Scientist: The target is the phage head completion protein from Vibrio parahaemolyticus: MRKSALRHQITIKKPLGDAYSSSGEVLEWETVGKPYVDVKILTNKEQTGLDPNPYEVVQFNLPYHPAIENCGHGAVAVFRGRDYEITGIQNLGYLDKELAITARFNLHVQSYY

The starting antibody Fv, numbered sequentially along each chain, is: VH: EVQLQQSGPELVQPGASVKISCKTSGYSLRRASIHWVKQSHGKSLEWIGGIYPSKDKTSYKQSFKDKATLTVDKSSSTAYMELNSLTSEDSAVYYCATSQYRYWGQGTLVTVSA VL: DILLTQSPAILSVSPGERVSFSCRASQSVEYNLHWFQQRINGSPRLLIEYDDDLKSGIPSRFSGSGSGTDFTLTINSVESEDIADYYCQQNNIDVQTFGSGTKLEIK

Backbone model:
């Protein structure tokens, strides 16, 4: 992966330790990184039968960092004002060189502020 | 509330080993990483390494690869750092810290008598 | 490893003055530079992460700026409680490094 392909900056954040409310809301976030990434839109443009896909699915490619690889359940990638739920992180070829993050945003949910 | 409680001061002889503990509260070491930092008297902070438990990855600064061994006991939420073959250059305060350094332990003074 | 050079080693200022701390990286760390305060006999305390993100509970007189290789921590109006050592730190790559530190003294 060339650094020139890394044209977008995202923020990766995760829940701080076990900082959840009794209702399951995240009480405190920690920012794991603000990497520059390459972005691919993976959302299928075709309708898939009776229930259209409500998600925009993206893939972020970035240089390896073990702190980012260590992100677990509940991590998000903030990209262009949207909180994309991280659904997978791949260490490409298990080489510790490049990560591919798969993340999704529910298009039927508006952001609250 | 996140808290990191380190084991107490150590006075050790050259050539010995020491194992420092860092017990976390409110911060599960099942998935969250922990980092270790050395500070010699009157000197700057020096990153030793970090352990990332979700992939069992441990990263070390090159100069510490043969000096330090980082482990985690997930069931007791306790991180450990073992320093081997101690010399006077290893005399320092050693800190543990959360993944992004928001919370730090109180430090453990290691004194190598020589 | 990425070397972080802080200058000067010591800053001596009067209360109420504006002070700036310099940190220079040997190669670009993009925005992955962070600032810490350490009072005598205390553990380090995170002030600012990712260049300019002021942490909750840190007084607004602290601010950060810069990018790439040149970074600045600023205290807009120094108070006596700000007597401490200040360190920059980078995590742009796996191997993390801290700066040499700058001691702040109040006259």

All structures and binding effects here come from computed predictions, not measurements.

How would you rate VH S28→K, S54→G and K57→D together with VL Y31→F?

Colleague: Very harmful, most likely, and no reliable pose is predicted. In the starting design, VH S54 hydrogen-bonds to target N70 and VH K57 forms a salt bridge with target D96. Aspartate could repel that partner, but four simultaneous changes leave the cause open.

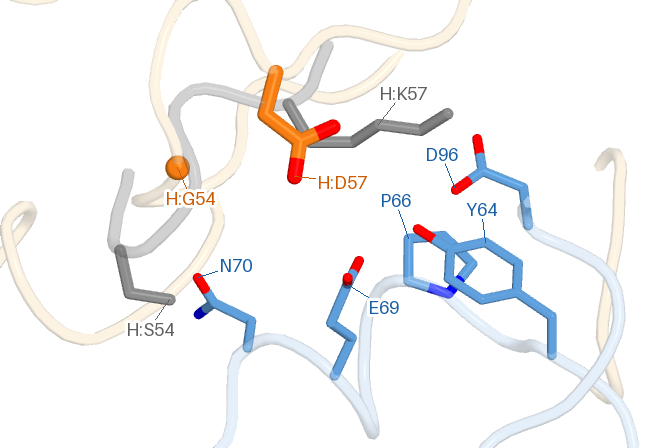
VH K57→D and S54→G overlaid on the starting pose near target Y64, P66, E69, N70 and D96, with old side chains gray, new ones orange and the target blue. Here and below, any dashes link polar atoms that lie close in one sampled model; a bond that most other predictions lack is treated as absent in the text.

Scientist: What happens to binding with VH S54→A and R102→K plus VL Y50→L and I93→G?

Colleague: It likely drops sharply, and the model cannot place the antibody with confidence. VL Y50 lies along target T31 to K34, and VH R102 pairs with target E28. Lysine keeps the charge, while leucine gives up the flat ring, though neither is tested alone. The starting design remains the template.

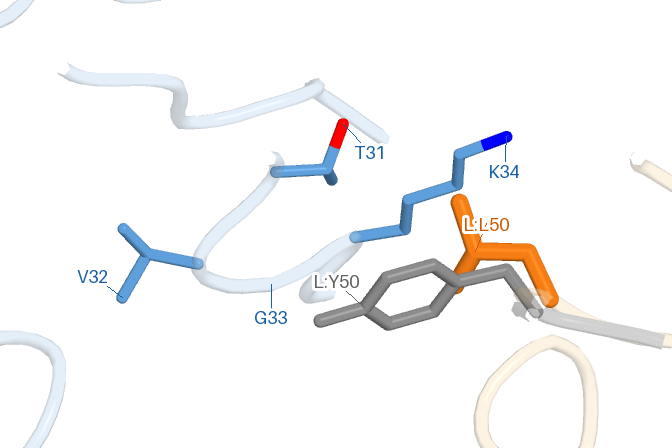
VL Y50→L overlaid on the starting pose beside target T31 to K34.

Scientist: Does combining VH S28→N, Q100→N and Y103→P with VL E30→Q hurt binding?

Colleague: No, it is predicted to help, and this mutant becomes the template. VL Q30 still rests on target Y36 and adds a hydrogen bond to its backbone, while VL N32 gains one to the target K34 backbone. The shorter VH N100 keeps target E30 but loses T31. VH P103 gives up target L16 and E28, and the VH R102 salt bridge goes too. The gain belongs to the set as a whole.

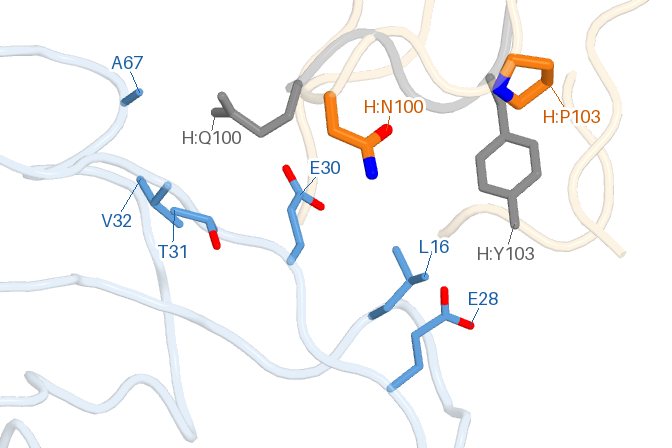
VH Q100→N and Y103→P with target L16, E28, E30 and T31.

Scientist: Does VH Y52→F leave binding unchanged?

Colleague: No, predicted binding falls steeply, with no dependable pose. This CDR-H2 tyrosine packs against target P66, A67 and N70. Phenylalanine lacks only the hydroxyl, so that group seems important, although the contacts don't show why.

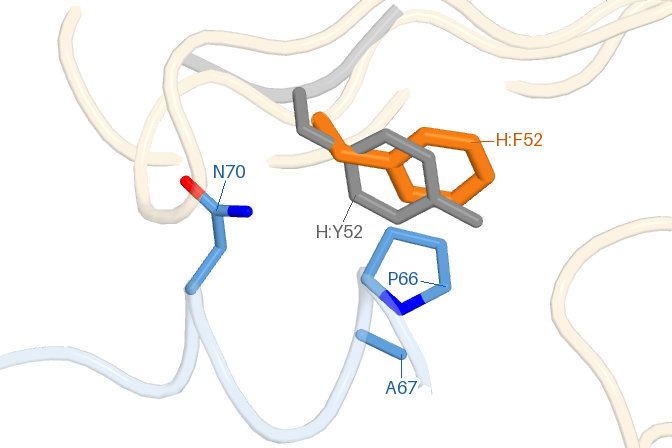
VH Y52→F overlaid on the template's pose near target P66, A67 and N70.

Scientist: Would VH S54→I bind better or worse than the template?

Colleague: Better, by prediction, so it is carried forward. Like serine, isoleucine touches target N70 and makes a backbone hydrogen bond to it. Nearby, VH K55 now packs on target E69, VH K57 forms a salt bridge with E69, and VH R31 bonds to N70, though VL Q30 loses its hydrogen bond. The larger side chain may seat CDR-H2 better against this helical turn.

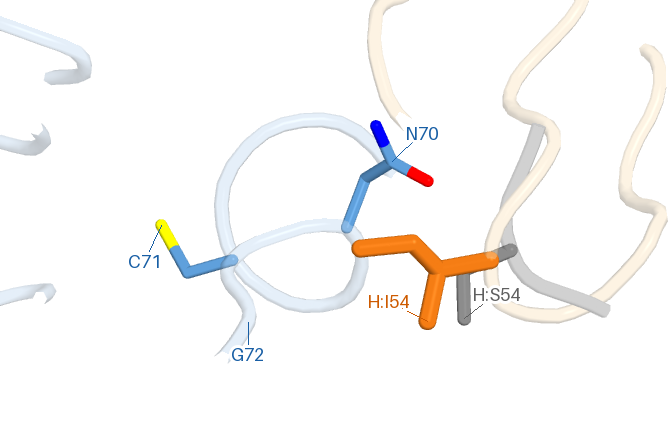
VH S54→I beside target N70, C71 and G72.

Scientist: Suppose someone swapped in VL N91→T. Would that be an upgrade?

Colleague: No, more of a wash in the predictions, so the template stays. Both residues make a backbone hydrogen bond to target H65, which may explain the tolerance. VL Q30 regains its bond, while VH K57 loses its links to target Y64 and E69.

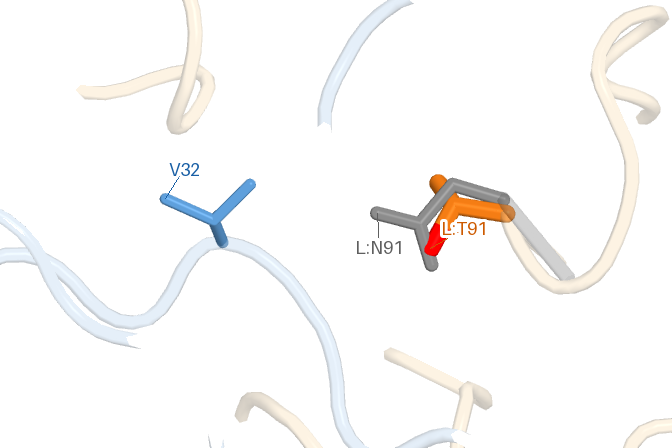
VL N91→T with target V32.

Scientist: How do you rate VH I54→V and K57→Y with VL Y31→N and D94→G?

Colleague: Strongly harmful, most likely. VH Y57 packs on target P66, but the lysine's hydrogen bond to Y64 and salt bridges to E69 and D96 are gone. VH V54 loses the bond to target N70, and VL G94 only grazes P66. VL N31 trades target Q9 for the K34 backbone. Removing a positive charge between two acids is a plausible cause, but it isn't isolated.

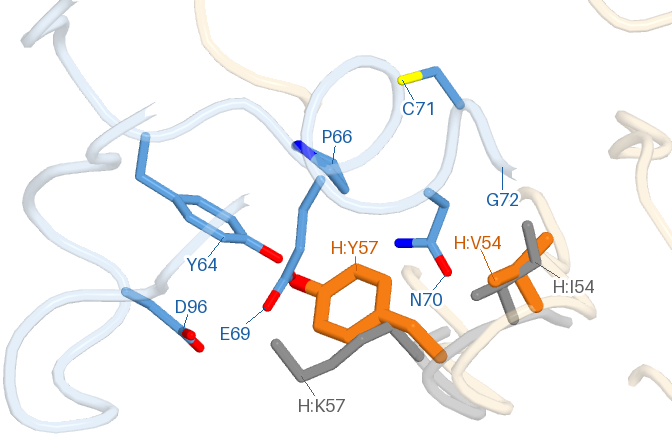
VH K57→Y and I54→V near target Y64, P66, E69, N70 and D96.

Scientist: What does VH S99→T do to binding?

Colleague: It likely goes down. The CDR-H3 serine hydrogen-bonds to target E30, whereas threonine only brushes E30 and K14. Its extra methyl may keep the hydroxyl from lining up. VH K57 also loses its salt bridge to target E69.

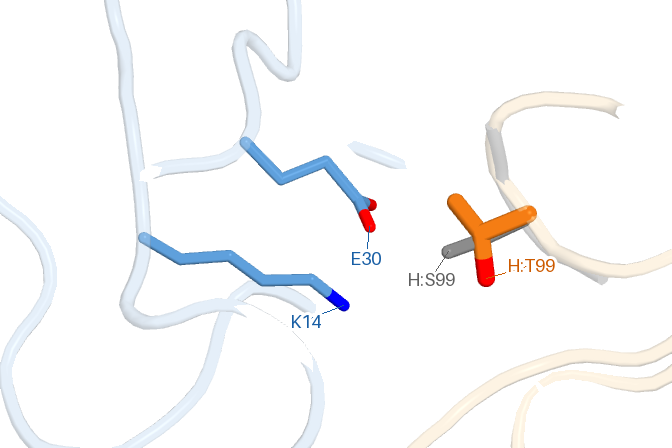
VH S99→T beside target K14 and E30.

Scientist: Does VL Y50→F hurt?

Colleague: No, predicted binding is essentially unchanged, and the template keeps tyrosine. The hydrogen bonds to the backbone of target T31, V32 and G33 disappear, but the ring still packs on T31, G33 and K34. That suggests the packing matters more than the hydroxyl.

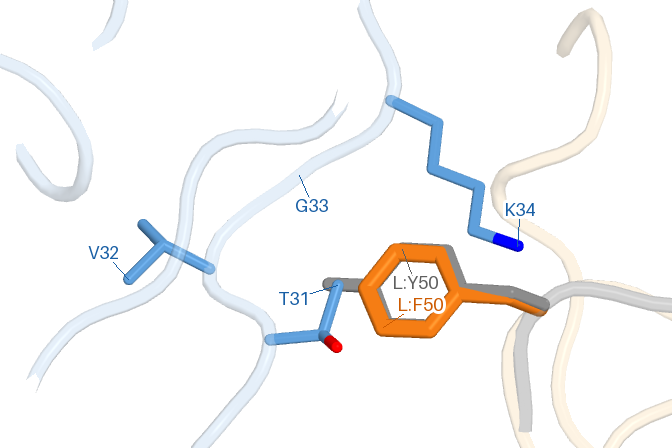
VL Y50→F along target T31 to K34.

Scientist: Is binding unchanged with VL Y31→R?

Colleague: Yes, as modelled, so it isn't adopted. The CDR-L1 tyrosine leans on target Q9, which arginine hardly reaches. That contact seems to contribute little.

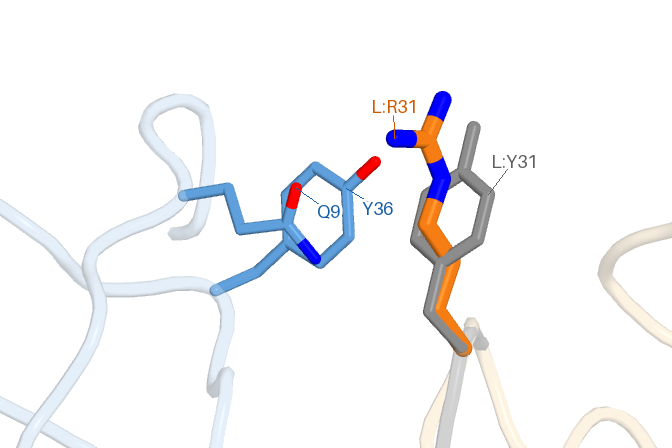
VL Y31→R near target Q9 and Y36.

Scientist: Would VH R31→Y do better or worse than the template?

Colleague: Neither; it is predicted to bind about the same, and arginine stays. Both residues pack on target D18 and make a backbone hydrogen bond to N70, so the positive charge appears dispensable in this template.

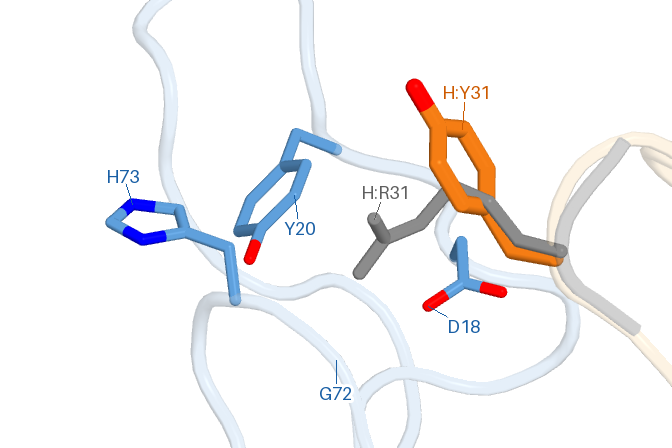
VH R31→Y near target D18, Y20, G72 and H73.

Scientist: Would swapping in VL I93→V be an upgrade?

Colleague: No, the predictions call it a draw, and the template stands. The backbone hydrogen bond from this CDR-L3 position to target H65 survives, and isoleucine's extra carbon apparently adds little.

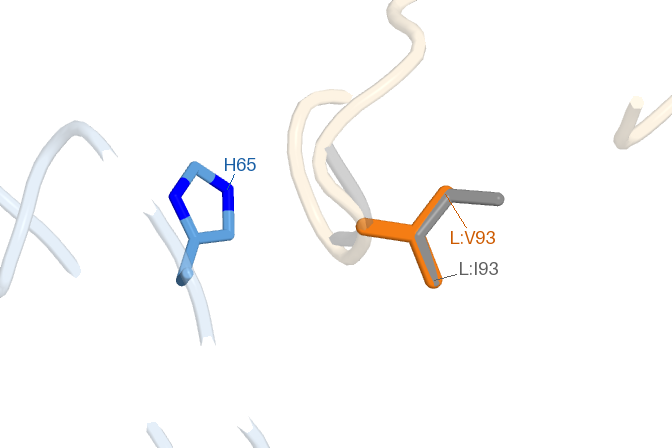
VL I93→V beside target H65.

Scientist: How would you rate VL Y50→D?

Colleague: Severely harmful, most likely, with no trustworthy pose. Aspartate is short and charged, and probably cannot cover target T31, G33 and K34 as a ring does. Since phenylalanine is tolerated, lost packing or the added charge is a likelier cause than the missing hydroxyl.

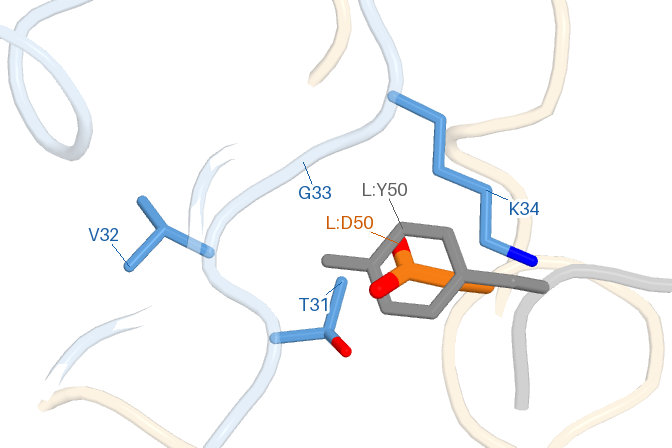
VL Y50→D with target T31 to K34.

Scientist: What happens with VH N28→K and S33→R plus VL N32→D and I93→T?

Colleague: Binding likely goes down a long way, and the pose shifts. VH K28 picks up target G17 and D18, but VH R33 finds no stable partner. VL D32 loses the bond to the target K34 backbone, and VL T93 loses H65. VH Y52 also slips off target P66 and A67. No single mutation can be blamed.

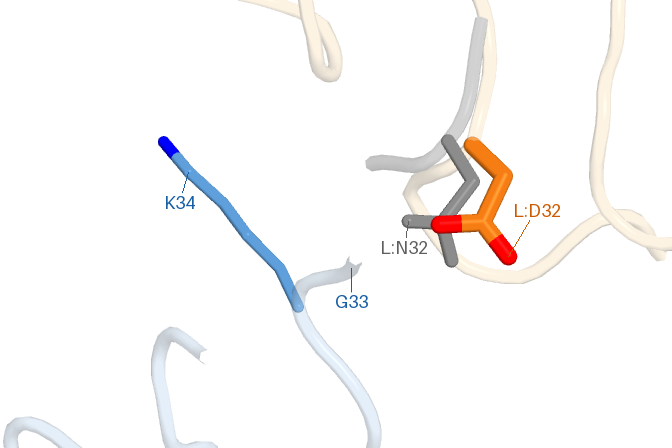
VL N32→D beside target G33 and K34.

Scientist: Do VH Y52→V and N100→Y with VL N91→K and N92→G hurt binding?

Colleague: Yes, badly by prediction, and no convincing pose emerges. These positions meet target P66, A67, N70, E30 and H65 in the template. Losing the VH Y52 ring is a reasonable suspect, given the phenylalanine result, but the other changes could contribute.

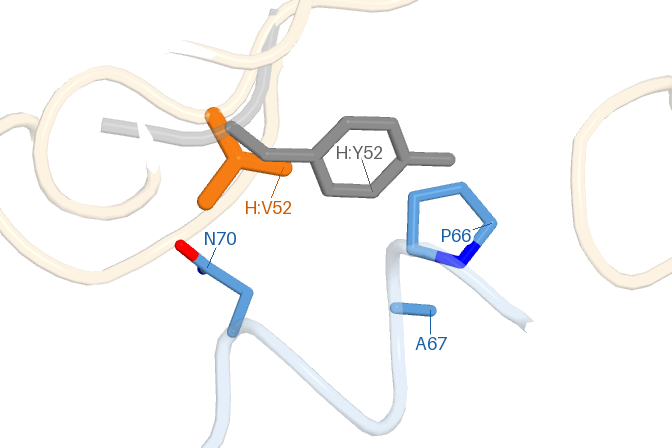
VH Y52→V overlaid on the template's pose near target P66, A67 and N70.

Scientist: Does VH P103→Y leave binding unchanged?

Colleague: No, predicted binding goes up, and this becomes the template. Proline has no lasting target contact, while the restored tyrosine packs on target L16 and E28 and hydrogen-bonds to E28. VH Y27 and N28 also engage the target loop at L16 and G17, though VL N32 loses its bond. The earlier four-mutation gain therefore probably came despite the proline.

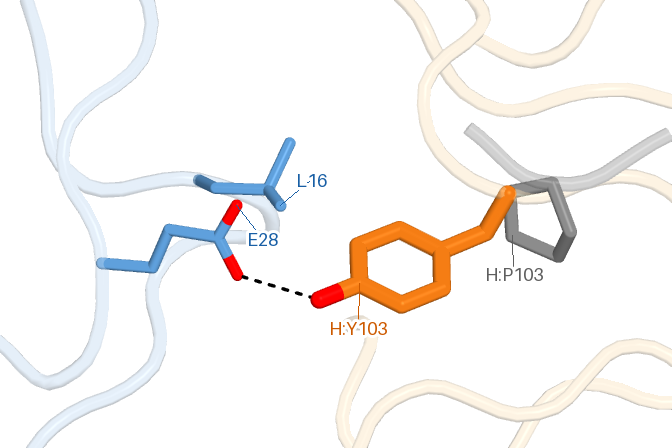
VH P103→Y with target L16 and E28.

Scientist: Which design comes out best overall?

Colleague: That one, carrying VH S28→N, S54→I and Q100→N with VL E30→Q. It has a confidently modelled interface and is predicted to bind far better than the starting design. Its sequence is: VH: EVQLQQSGPELVQPGASVKISCKTSGYNLRRASIHWVKQSHGKSLEWIGGIYPIKDKTSYKQSFKDKATLTVDKSSSTAYMELNSLTSEDSAVYYCATSNYRYWGQGTLVTVSA VL: DILLTQSPAILSVSPGERVSFSCRASQSVQYNLHWFQQRINGSPRLLIEYDDDLKSGIPSRFSGSGSGTDFTLTINSVESEDIADYYCQQNNIDVQTFGSGTKLEIK

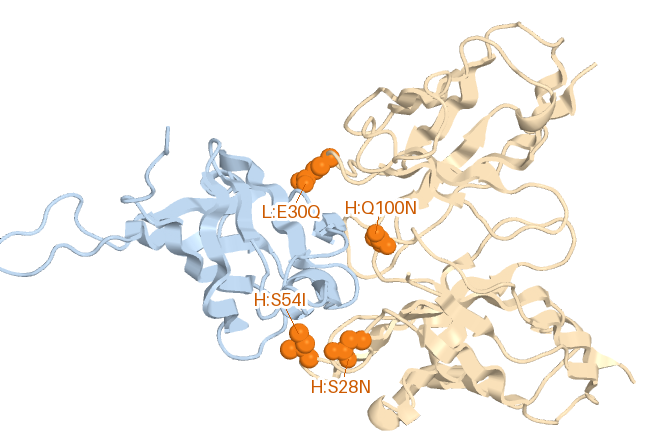
The whole final complex, with the target pale blue, the binder pale orange and side chains that differ from the start as orange spheres.

Scientist: So what does this target want from a binder?

Colleague: Around target P66 to N70, the predictions favor tyrosine at VH 52 and isoleucine over serine at VH 54. Lysine at VH 57 suits target E69 and D96, though it is only ever replaced alongside other mutations. Target E30 favors a small serine at VH 99, and target L16 and E28 favor tyrosine at VH 103. Target T31 to K34 calls for an aromatic ring at VL 50, with or without a hydroxyl.

VH 31 and VL 31, 91 and 93 each tolerate the single substitution tried. The predictions argue against phenylalanine at VH 52, threonine at VH 99, proline at VH 103 and aspartate at VL 50.